# Side-chain recognition between a minibinder and an Entamoeba Ard1 subunit

The target is the putative Ard1 subunit of an N-terminal acetyltransferase complex from Entamoeba. The site spans two helical segments and their neighbouring loops, and faces a 93-residue minibinder.

Target sequence: MFTIRKATPADLPAIQNVNLTNLPENYNLQLYYYHLILYPTSFVAVTPDNKIVGYCLTKIEDDDPHPVVTGQVTSISVLRTYRRLGIATKLIRAAENSMIEIFGARAMMLQVRVSNKPALHLYEKTIGFTVTKVSKHYYLDGEDALILTHNFTSDTLINKDCSSVVVDEWKKVMQEQETKQKEQPTTTN

Starting binder sequence: MSAEEEEARKDAVYAVLRRWTREFRKQVEAEVRRRNGGGTLEFTAKELASLQEKIDRLIAAQRALSASGATPEEAEEAFKRLVAKLFEEFKAV

Predicted complex (target, then binder):
């Protein structure tokens, strides 16, 4: 049993543990800023006893031109003993829903090694990514990457429910703007 | 309004909101670099906590504005003012 929730900066030590890597100090600051604060579209999978067993770090691709708002999966991992439970799929779908709702994203992309057949099967057959580009010698060892893109449909990934708190806070912001010089937005809960 | 027209309106609103969110990001990054002597982008814990709060408020406003049926022009006016206010609050940290 597990729950999918938004990743926060406090999750970083546990995310490192799942990834089994040591992140450099400067890399940690960029990771926090771009994936956990500026583009809060990253998610973790948590057990009932609050153990993080998987994560998906994503952001919006702002620097390169794209025909539509496009997200980027930077890193995804699930602990070996928790694989084959659909966790990676649920993490990716949560990230997609978040990108759609917050930023109006219409696509998400990632890179994968040409030789990584299990990941290609997951992305192509289970989730619905398609290969859109080959990037020659992308990896340091000279292996090519496949660029995979998932173009979202309008009907299947949009979160239709808003919390009453979000609606109430926006009503306050709109009221303040109608009374002119009030520039304090309401606090998000 | 047709479903296609409503989709186009939402896309146009998101484009406006994305542009102003990028403007906010650039202002914050310039201020943090200034605090660090013009060097690399290095945040304090207080700055990160403030940014988390500001981004949460931007997201809440974006969700509500998109759901309200706002025109791109209305979205621009509202979001431009919000970004300016949030940056002034960030500078106070």
């Amino acid at each position: 049993m597990f729950t999918i929730r938004k990743a926060t900066p406090a999750d970083l030590p546990a995310i490192q543990n799942v990834n089994l890597t040591n992140l450099p100090e400067n890399y940690n600051l960029q990771l926090y800023y771009y994936h956990l604060i500026l583009y809060p579209t990253s998610f973790v999978a948590v057990t009932p006893d609050n153990k993080i067993v998987g994560y998906c770090l994503t952001k919006i691709e702002d620097d390169d031109p794209h025909p539509v708002v496009t997200g980027q999966v930077t890193s995804i991992s699930v602990l070996r003993t928790y694989r084959r439970l659909g966790i990676a799929t649920k993490l990716i779908r949560a990230a997609e829903n978040s990108m759609i709702e917050i930023f109006g994203a219409r696509a998400m992309m990632l890179q994968v090694r040409v030789s990584n057949k299990p990941a290609l099967h997951l992305y192509e057959k289970t989730i619905g990514f398609t290969v859109t580009k080959v990037s020659k010698h992308y990896y340091l060892d000279g292996e090519d990457a496949l660029i995979l893109t998932h173009n979202f449909t309008s009907d299947t990934l949009i979160n239709k429910d808003c919390s009453s708190v979000v609606v109430d806070e926006w009503k306050k912001v709109m009221q303040e703007q109608e009374t002119k010089q009030k520039e304090q937005p309401t606090t998000t809960n | 309004m047709s479903a296609e027209e409503e989709e186009a309106r939402k896309d146009a609103v998101y484009a406006v909101l994305r542009r102003w969110t990028r403007e906010f990001r650039k202002q914050v990054e310039a201020e943090v670099r200034r605090r660090n002597g013009g060097g690399t982008l290095e945040f304090t814990a207080k700055e990160l906590a403030s940014l988390q709060e500001k981004i949460d408020r931007l997201i809440a406003a974006q969700r509500a504005l998109s759901a309200s049926g706002a025109t791109p022009e209305e979205a621009e006016e509202a979001f431009k003012r919000l970004v300016a206010k949030l940056f002034e609050e960030f500078k106070a940290v």

One target helix presents Y33, Y34, I37 and L38. The other ends in E101, I102 and F103, with the loop residues G104 and R106 just beyond. The binder meets them with its first two helices and the loop between.

Each variant is made from, and compared with, the best design so far, called the template. All structures are models, and the binding effects estimated from them have not been tested by experiment.

## 1. F43D and L51D

Predicted affinity falls sharply with F43D and L51D. In the template, F43 in the loop and L51 in helix 2 both rest against target Y33, whereas the variant cannot be placed reliably on the target. Two carboxylates are probably costly to strip of water beside an aromatic ring, though their separate effects are unknown.

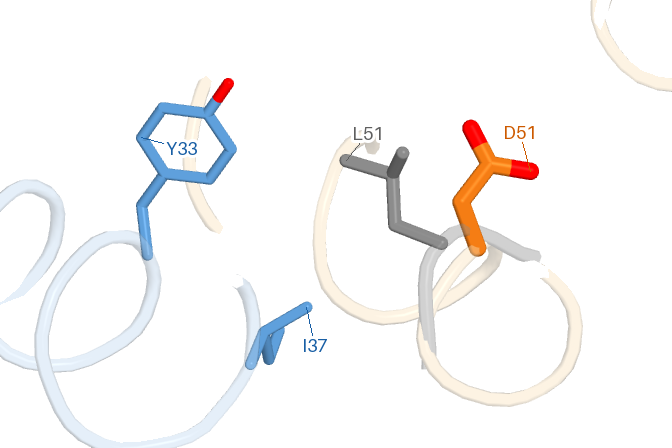
L51D beside target Y33 and I37, with the variant overlaid on the template's pose, the old side chain gray, the new one orange and target residues blue. Dashes in these pictures mark polar contacts in a single prediction; the description keeps to bonds found in a majority of the models.

## 2. R25V and L65E

Together, R25V and L65E are predicted to impair binding severely. Valine in helix 1 keeps the arginine's contact with target L38, and position 65 in helix 2 has no steady partner in either form. However, the binder shifts, and its E29 and F43 lose target Y33. Either replacement could be responsible.

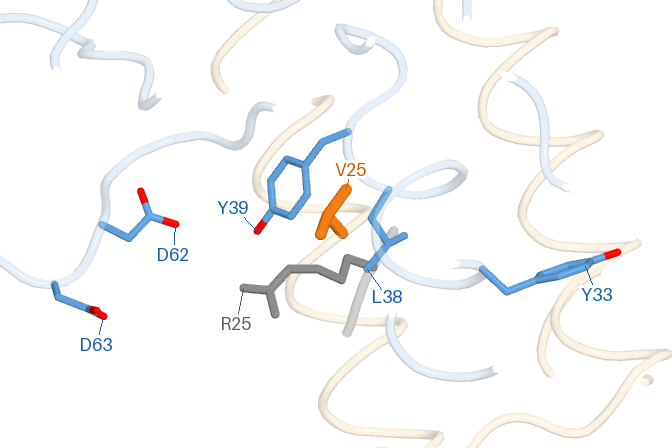
R25V with target Y33, L38, Y39, D62 and D63.

## 3. Y14F

Predicted affinity rises with Y14F, which enters the template. The helix 1 tyrosine lies against target F103 and G104 and donates a hydrogen bond to the E101 backbone. Phenylalanine gives up that bond but adds contact with I102, suggesting that a wholly nonpolar ring suits this spot.

The pose also adjusts, which may contribute: binder R25 gains a salt bridge to target D62, binder E29 moves from target Y33 to Y34, and binder F43 leaves Y33.

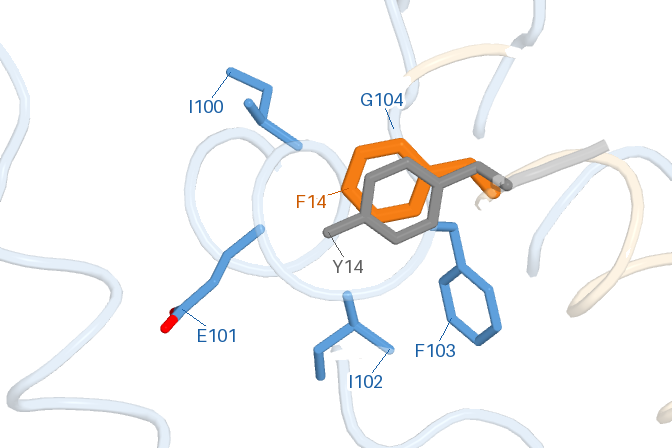
Y14F against target I100 through G104, with the earlier binder overlaid on the new pose.

## 4. D11E and L48R

Predicted binding is much weaker with D11E and L48R. Glutamate in helix 1 preserves the salt bridge to target R106, and arginine in helix 2 still lies on target Y33 and I37, but the binder's F43 backbone loses a hydrogen bond to target Q30. A long, charged side chain on that largely nonpolar surface is a plausible cause, although D11E cannot be excluded.

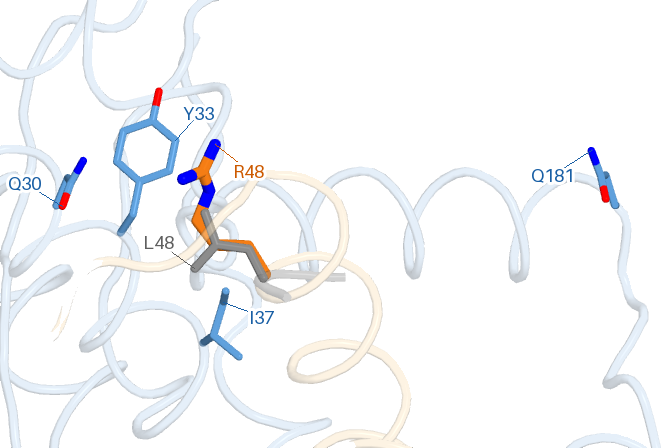
L48R with target Q30, Y33, I37 and Q181.

## 5. E7Y

E7Y leaves predicted affinity essentially unchanged. This helix 1 position trades a salt bridge with target R106 for a hydrogen bond and packing against the same arginine. The two arrangements appear comparable, and the template keeps glutamate.

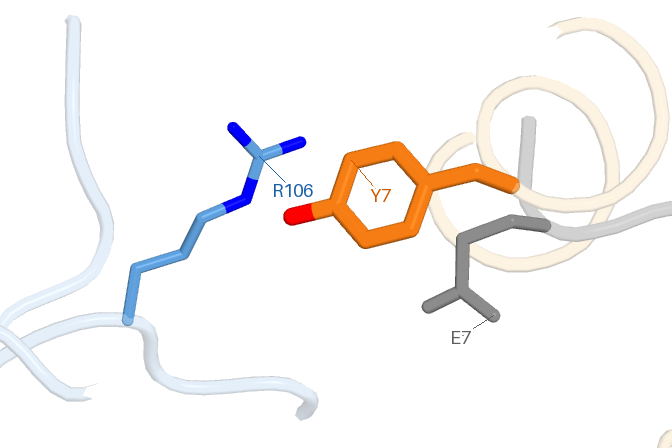
E7Y beside target R106.

## 6. D11L and D56F

Predicted binding holds steady with D11L and D56F, and neither is retained. Leucine forfeits the salt bridge to target R106 and only grazes that region, while phenylalanine gives the previously unengaged position 56 in helix 2 a contact with target M174. Binder R22 and R25 also reach target D63. Gains may offset the loss, or each may matter little.

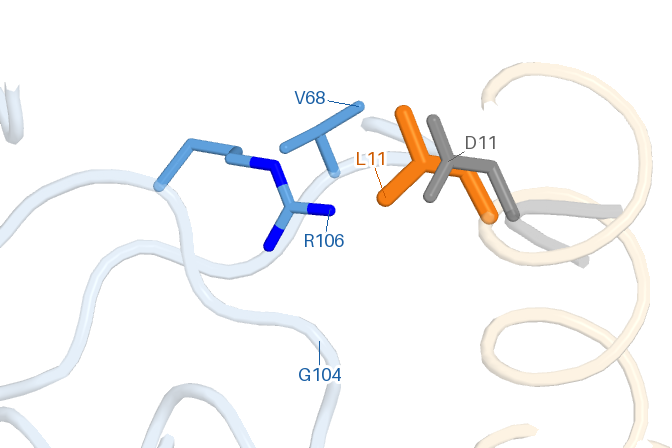
D11L near target V68, G104 and R106.

## 7. R22Y and L48Q

With R22Y and L48Q, predicted affinity decreases greatly. Tyrosine in helix 1 lies against target D62 and D63 but lacks the arginine's hydrogen bond to the D62 backbone. Glutamine merely brushes target Y33 and I37, where leucine packs. The pose shifts and, as in variant 4, the bond to target Q30 disappears. Both variants put a long polar side chain at position 48, but neither isolates it.

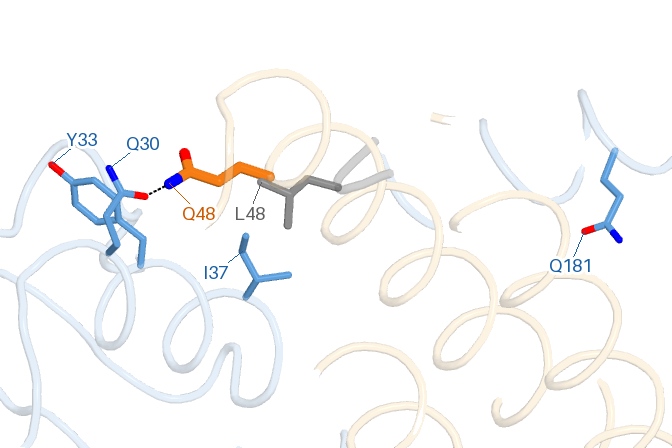
L48Q with target Q30, Y33, I37 and Q181.

## 8. L17F

L17F is predicted to improve binding and is carried forward. Leucine at this helix 1 position scarcely reaches target I102, while phenylalanine packs against both I102 and F103. The larger ring, one turn from binder F14, probably fills out the same hydrophobic patch. As the pose shifts, binder Q62 gains a hydrogen bond to the target I102 backbone, and binder L51 loses contact with target Y34.

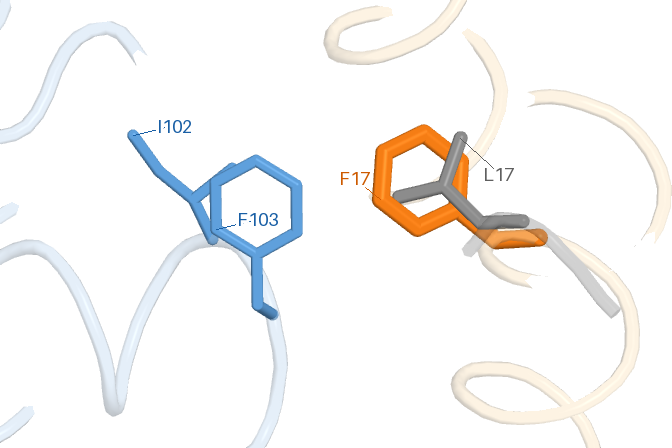
L17F beside target I102 and F103.

## 9. R63H

R63H makes no appreciable difference to predicted affinity, so the template stands. Histidine in helix 2 touches target E101 without the arginine's salt bridge. The bridge from binder E7 to target R106 also goes, as does the contact of binder Q52 with target I37. None of these interactions appears essential.

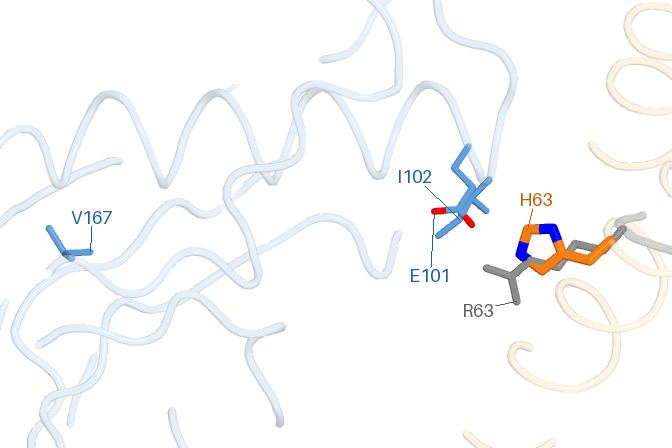
R63H with target E101, I102 and V167.

## 10. R25V and L51K

Predicted affinity falls steeply with R25V and L51K. In the template, R25 touches target L38 and hydrogen-bonds to Y39, while L51 meets target Y33. The variant has no dependable pose. The parallel with variant 1 suggests that position 51 tolerates neither sign of charge, but R25V also features in the large predicted loss of variant 2.

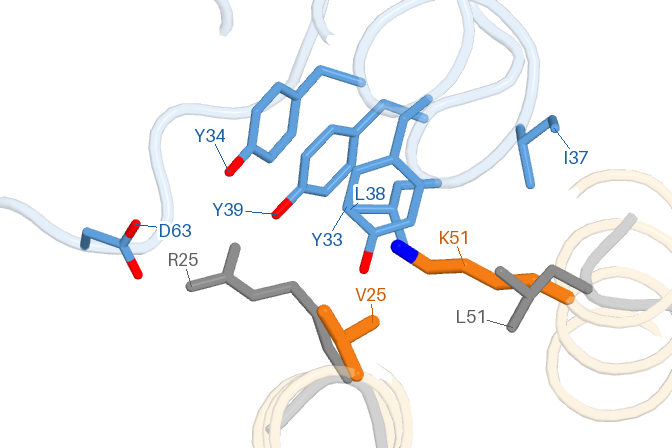
R25V and L51K overlaid on the template's pose, near target Y33, Y34, I37, L38 and Y39.

## 11. L48T

Predicted binding is about the same with L48T, which is not adopted. Leucine's packing on target Y32 and I37 dwindles to a glancing contact with I37, while binder L51 picks up target Y34. Leucine is thus dispensable here. If position 48 underlies the losses in variants 4 and 7, the cause is more likely the long polar side chains than the missing leucine.

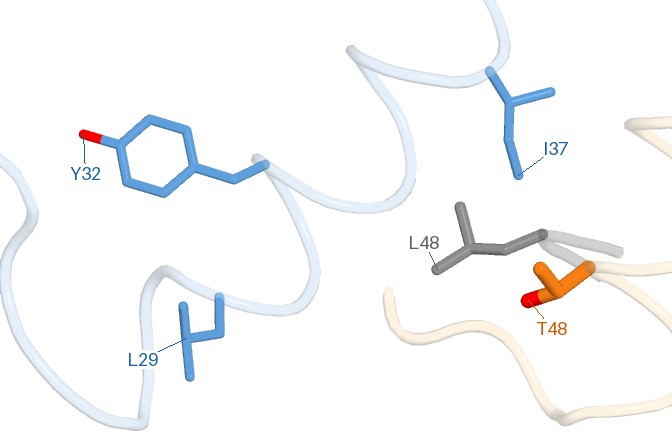
L48T near target L29, Y32 and I37.

## 12. F17L and R63K

Combining F17L with R63K is predicted to impair binding. Lysine maintains the salt bridge to target E101, but leucine surrenders the ring's packing on target I102 and F103. The pose shifts, and binder Q62 loses its hydrogen bond to the target backbone. Because this reverses variant 8, F17L is the likelier cause.

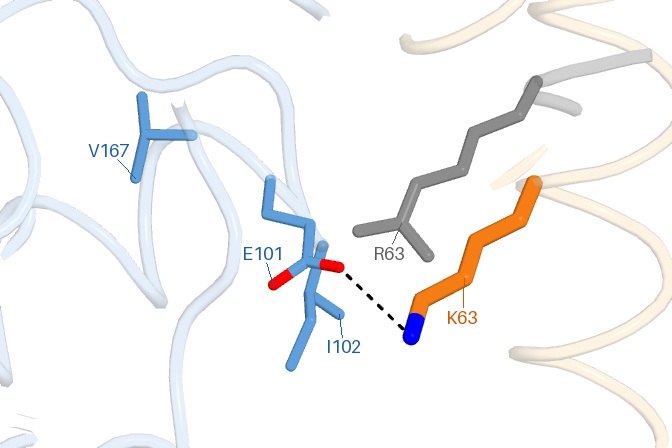
R63K with target E101, I102 and V167.

## 13. F43M and Q52N

Predicted affinity stays level with F43M and Q52N, and the template is unaltered. In a shifted pose, methionine lies on target Y34 where phenylalanine lies on Y33, and binder L51 also reaches Y34. The shorter amide at position 52 in helix 2 still meets target I37. The loop seems able to use either tyrosine.

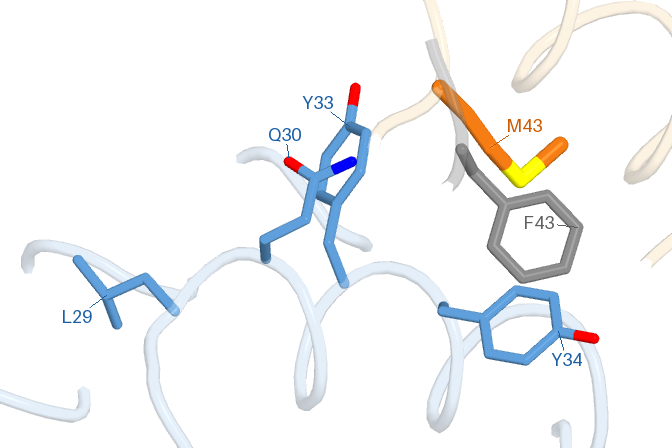
F43M with target L29, Q30, Y33 and Y34.

## 14. F43I

F43I has little effect on predicted binding and is set aside. The pose moves, and packing on target Y33 gives way to a faint contact with Y34. An aromatic ring is apparently unnecessary at this loop position, at least when a nonpolar residue takes its place.

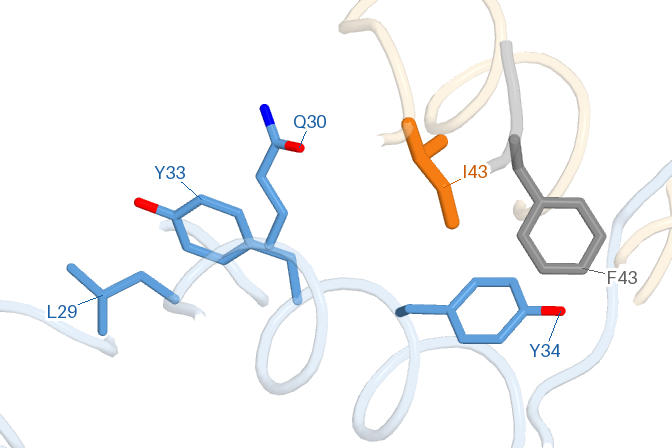
F43I with target L29, Q30, Y33 and Y34.

## 15. D56Q and Q62R

Predicted affinity increases with D56Q and Q62R, and both join the template. At position 62 in helix 2, glutamine's hydrogen bond to the target I102 backbone is exchanged for an arginine that engages target E101 through both a backbone hydrogen bond and a salt bridge. Binder Q56 only skims target P40, and binder L51 gains target Y34. Arginine offers the more visible explanation, but removing the charge at position 56 may also help.

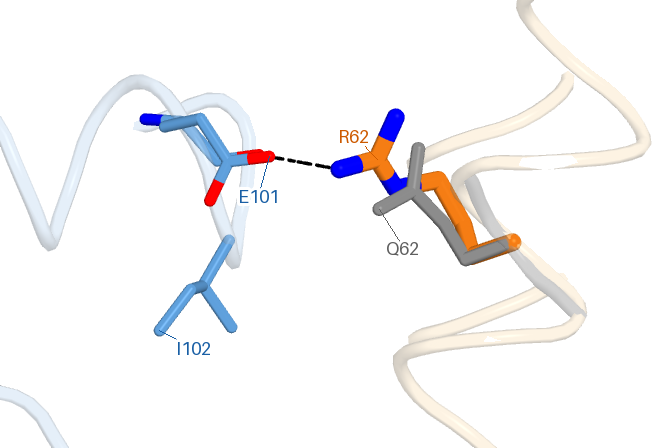
Q62R beside target E101 and I102, with the earlier binder overlaid on the new pose.

## 16. E42M

E42M is predicted to be neutral for binding and is not kept. Glutamate and methionine alike make only marginal contact with target Q30, so this loop side chain probably contributes little to recognition.

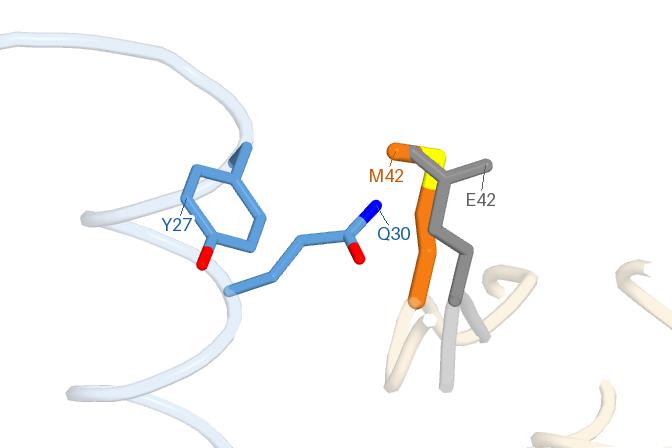
E42M near target Y27 and Q30.

## 17. Q52E and R63F

With Q52E and R63F, predicted affinity is much as before, and neither is adopted. Position 52 still contacts target I37. Phenylalanine exchanges the salt bridge to target E101 for packing on I102 and W170, and binder Q56 and I59 also reach that tryptophan. Binder R62 loses its own bridge to E101, so new packing may be compensating for lost ion pairs.

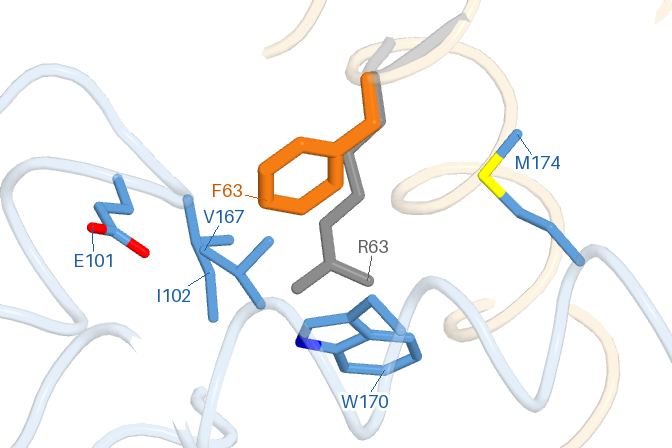
R63F with target E101, I102, V167, W170 and M174, the earlier binder overlaid on the new pose.

## The resulting design and the target's preferences

The best design is variant 15, which carries Y14F, L17F, D56Q and Q62R. Its predicted binding is much stronger than that of the starting binder, and its interface is modelled with confidence.

Final binder sequence: MSAEEEEARKDAVFAVFRRWTREFRKQVEAEVRRRNGGGTLEFTAKELASLQEKIQRLIAARRALSASGATPEEAEEAFKRLVAKLFEEFKAV

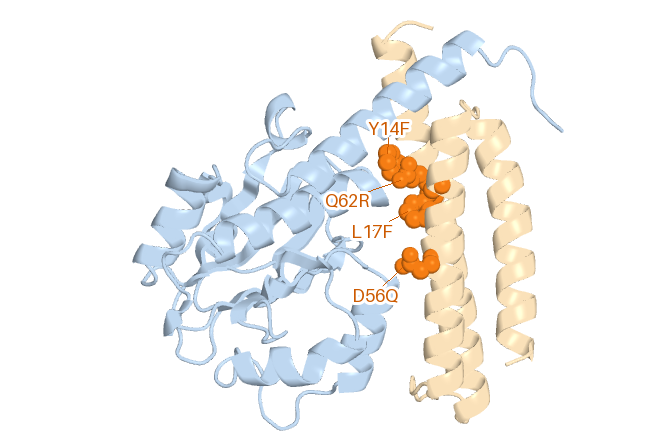
The final complex, with the target pale blue, the binder pale orange and side chains that differ from the start as orange spheres.

The predictions most clearly favor phenylalanine at binder positions 14 and 17, against target I102 and F103, since each is supported by a single replacement. They also favor arginine at 62, facing target E101, when paired with glutamine at 56.

On the target helix bearing Y33, Y34, I37 and L38, the models place the nonpolar binder residues F43, L48, L51 and I55, with R25 alongside. Position 43 accepts methionine or isoleucine, and 48 accepts threonine. Binder E29, I55 and I59 also contact the target but are never varied. The salt bridges from positions 7, 11 and 63 appear exchangeable, and positions 42 and 52 tolerate the replacements tried.

The predictions argue against charge at 51, aspartate at 43, long polar side chains at 48 and valine at 25. Each of these cautions rests on paired replacements, so the accompanying changes, including D11E, R22Y and L65E, may share the blame.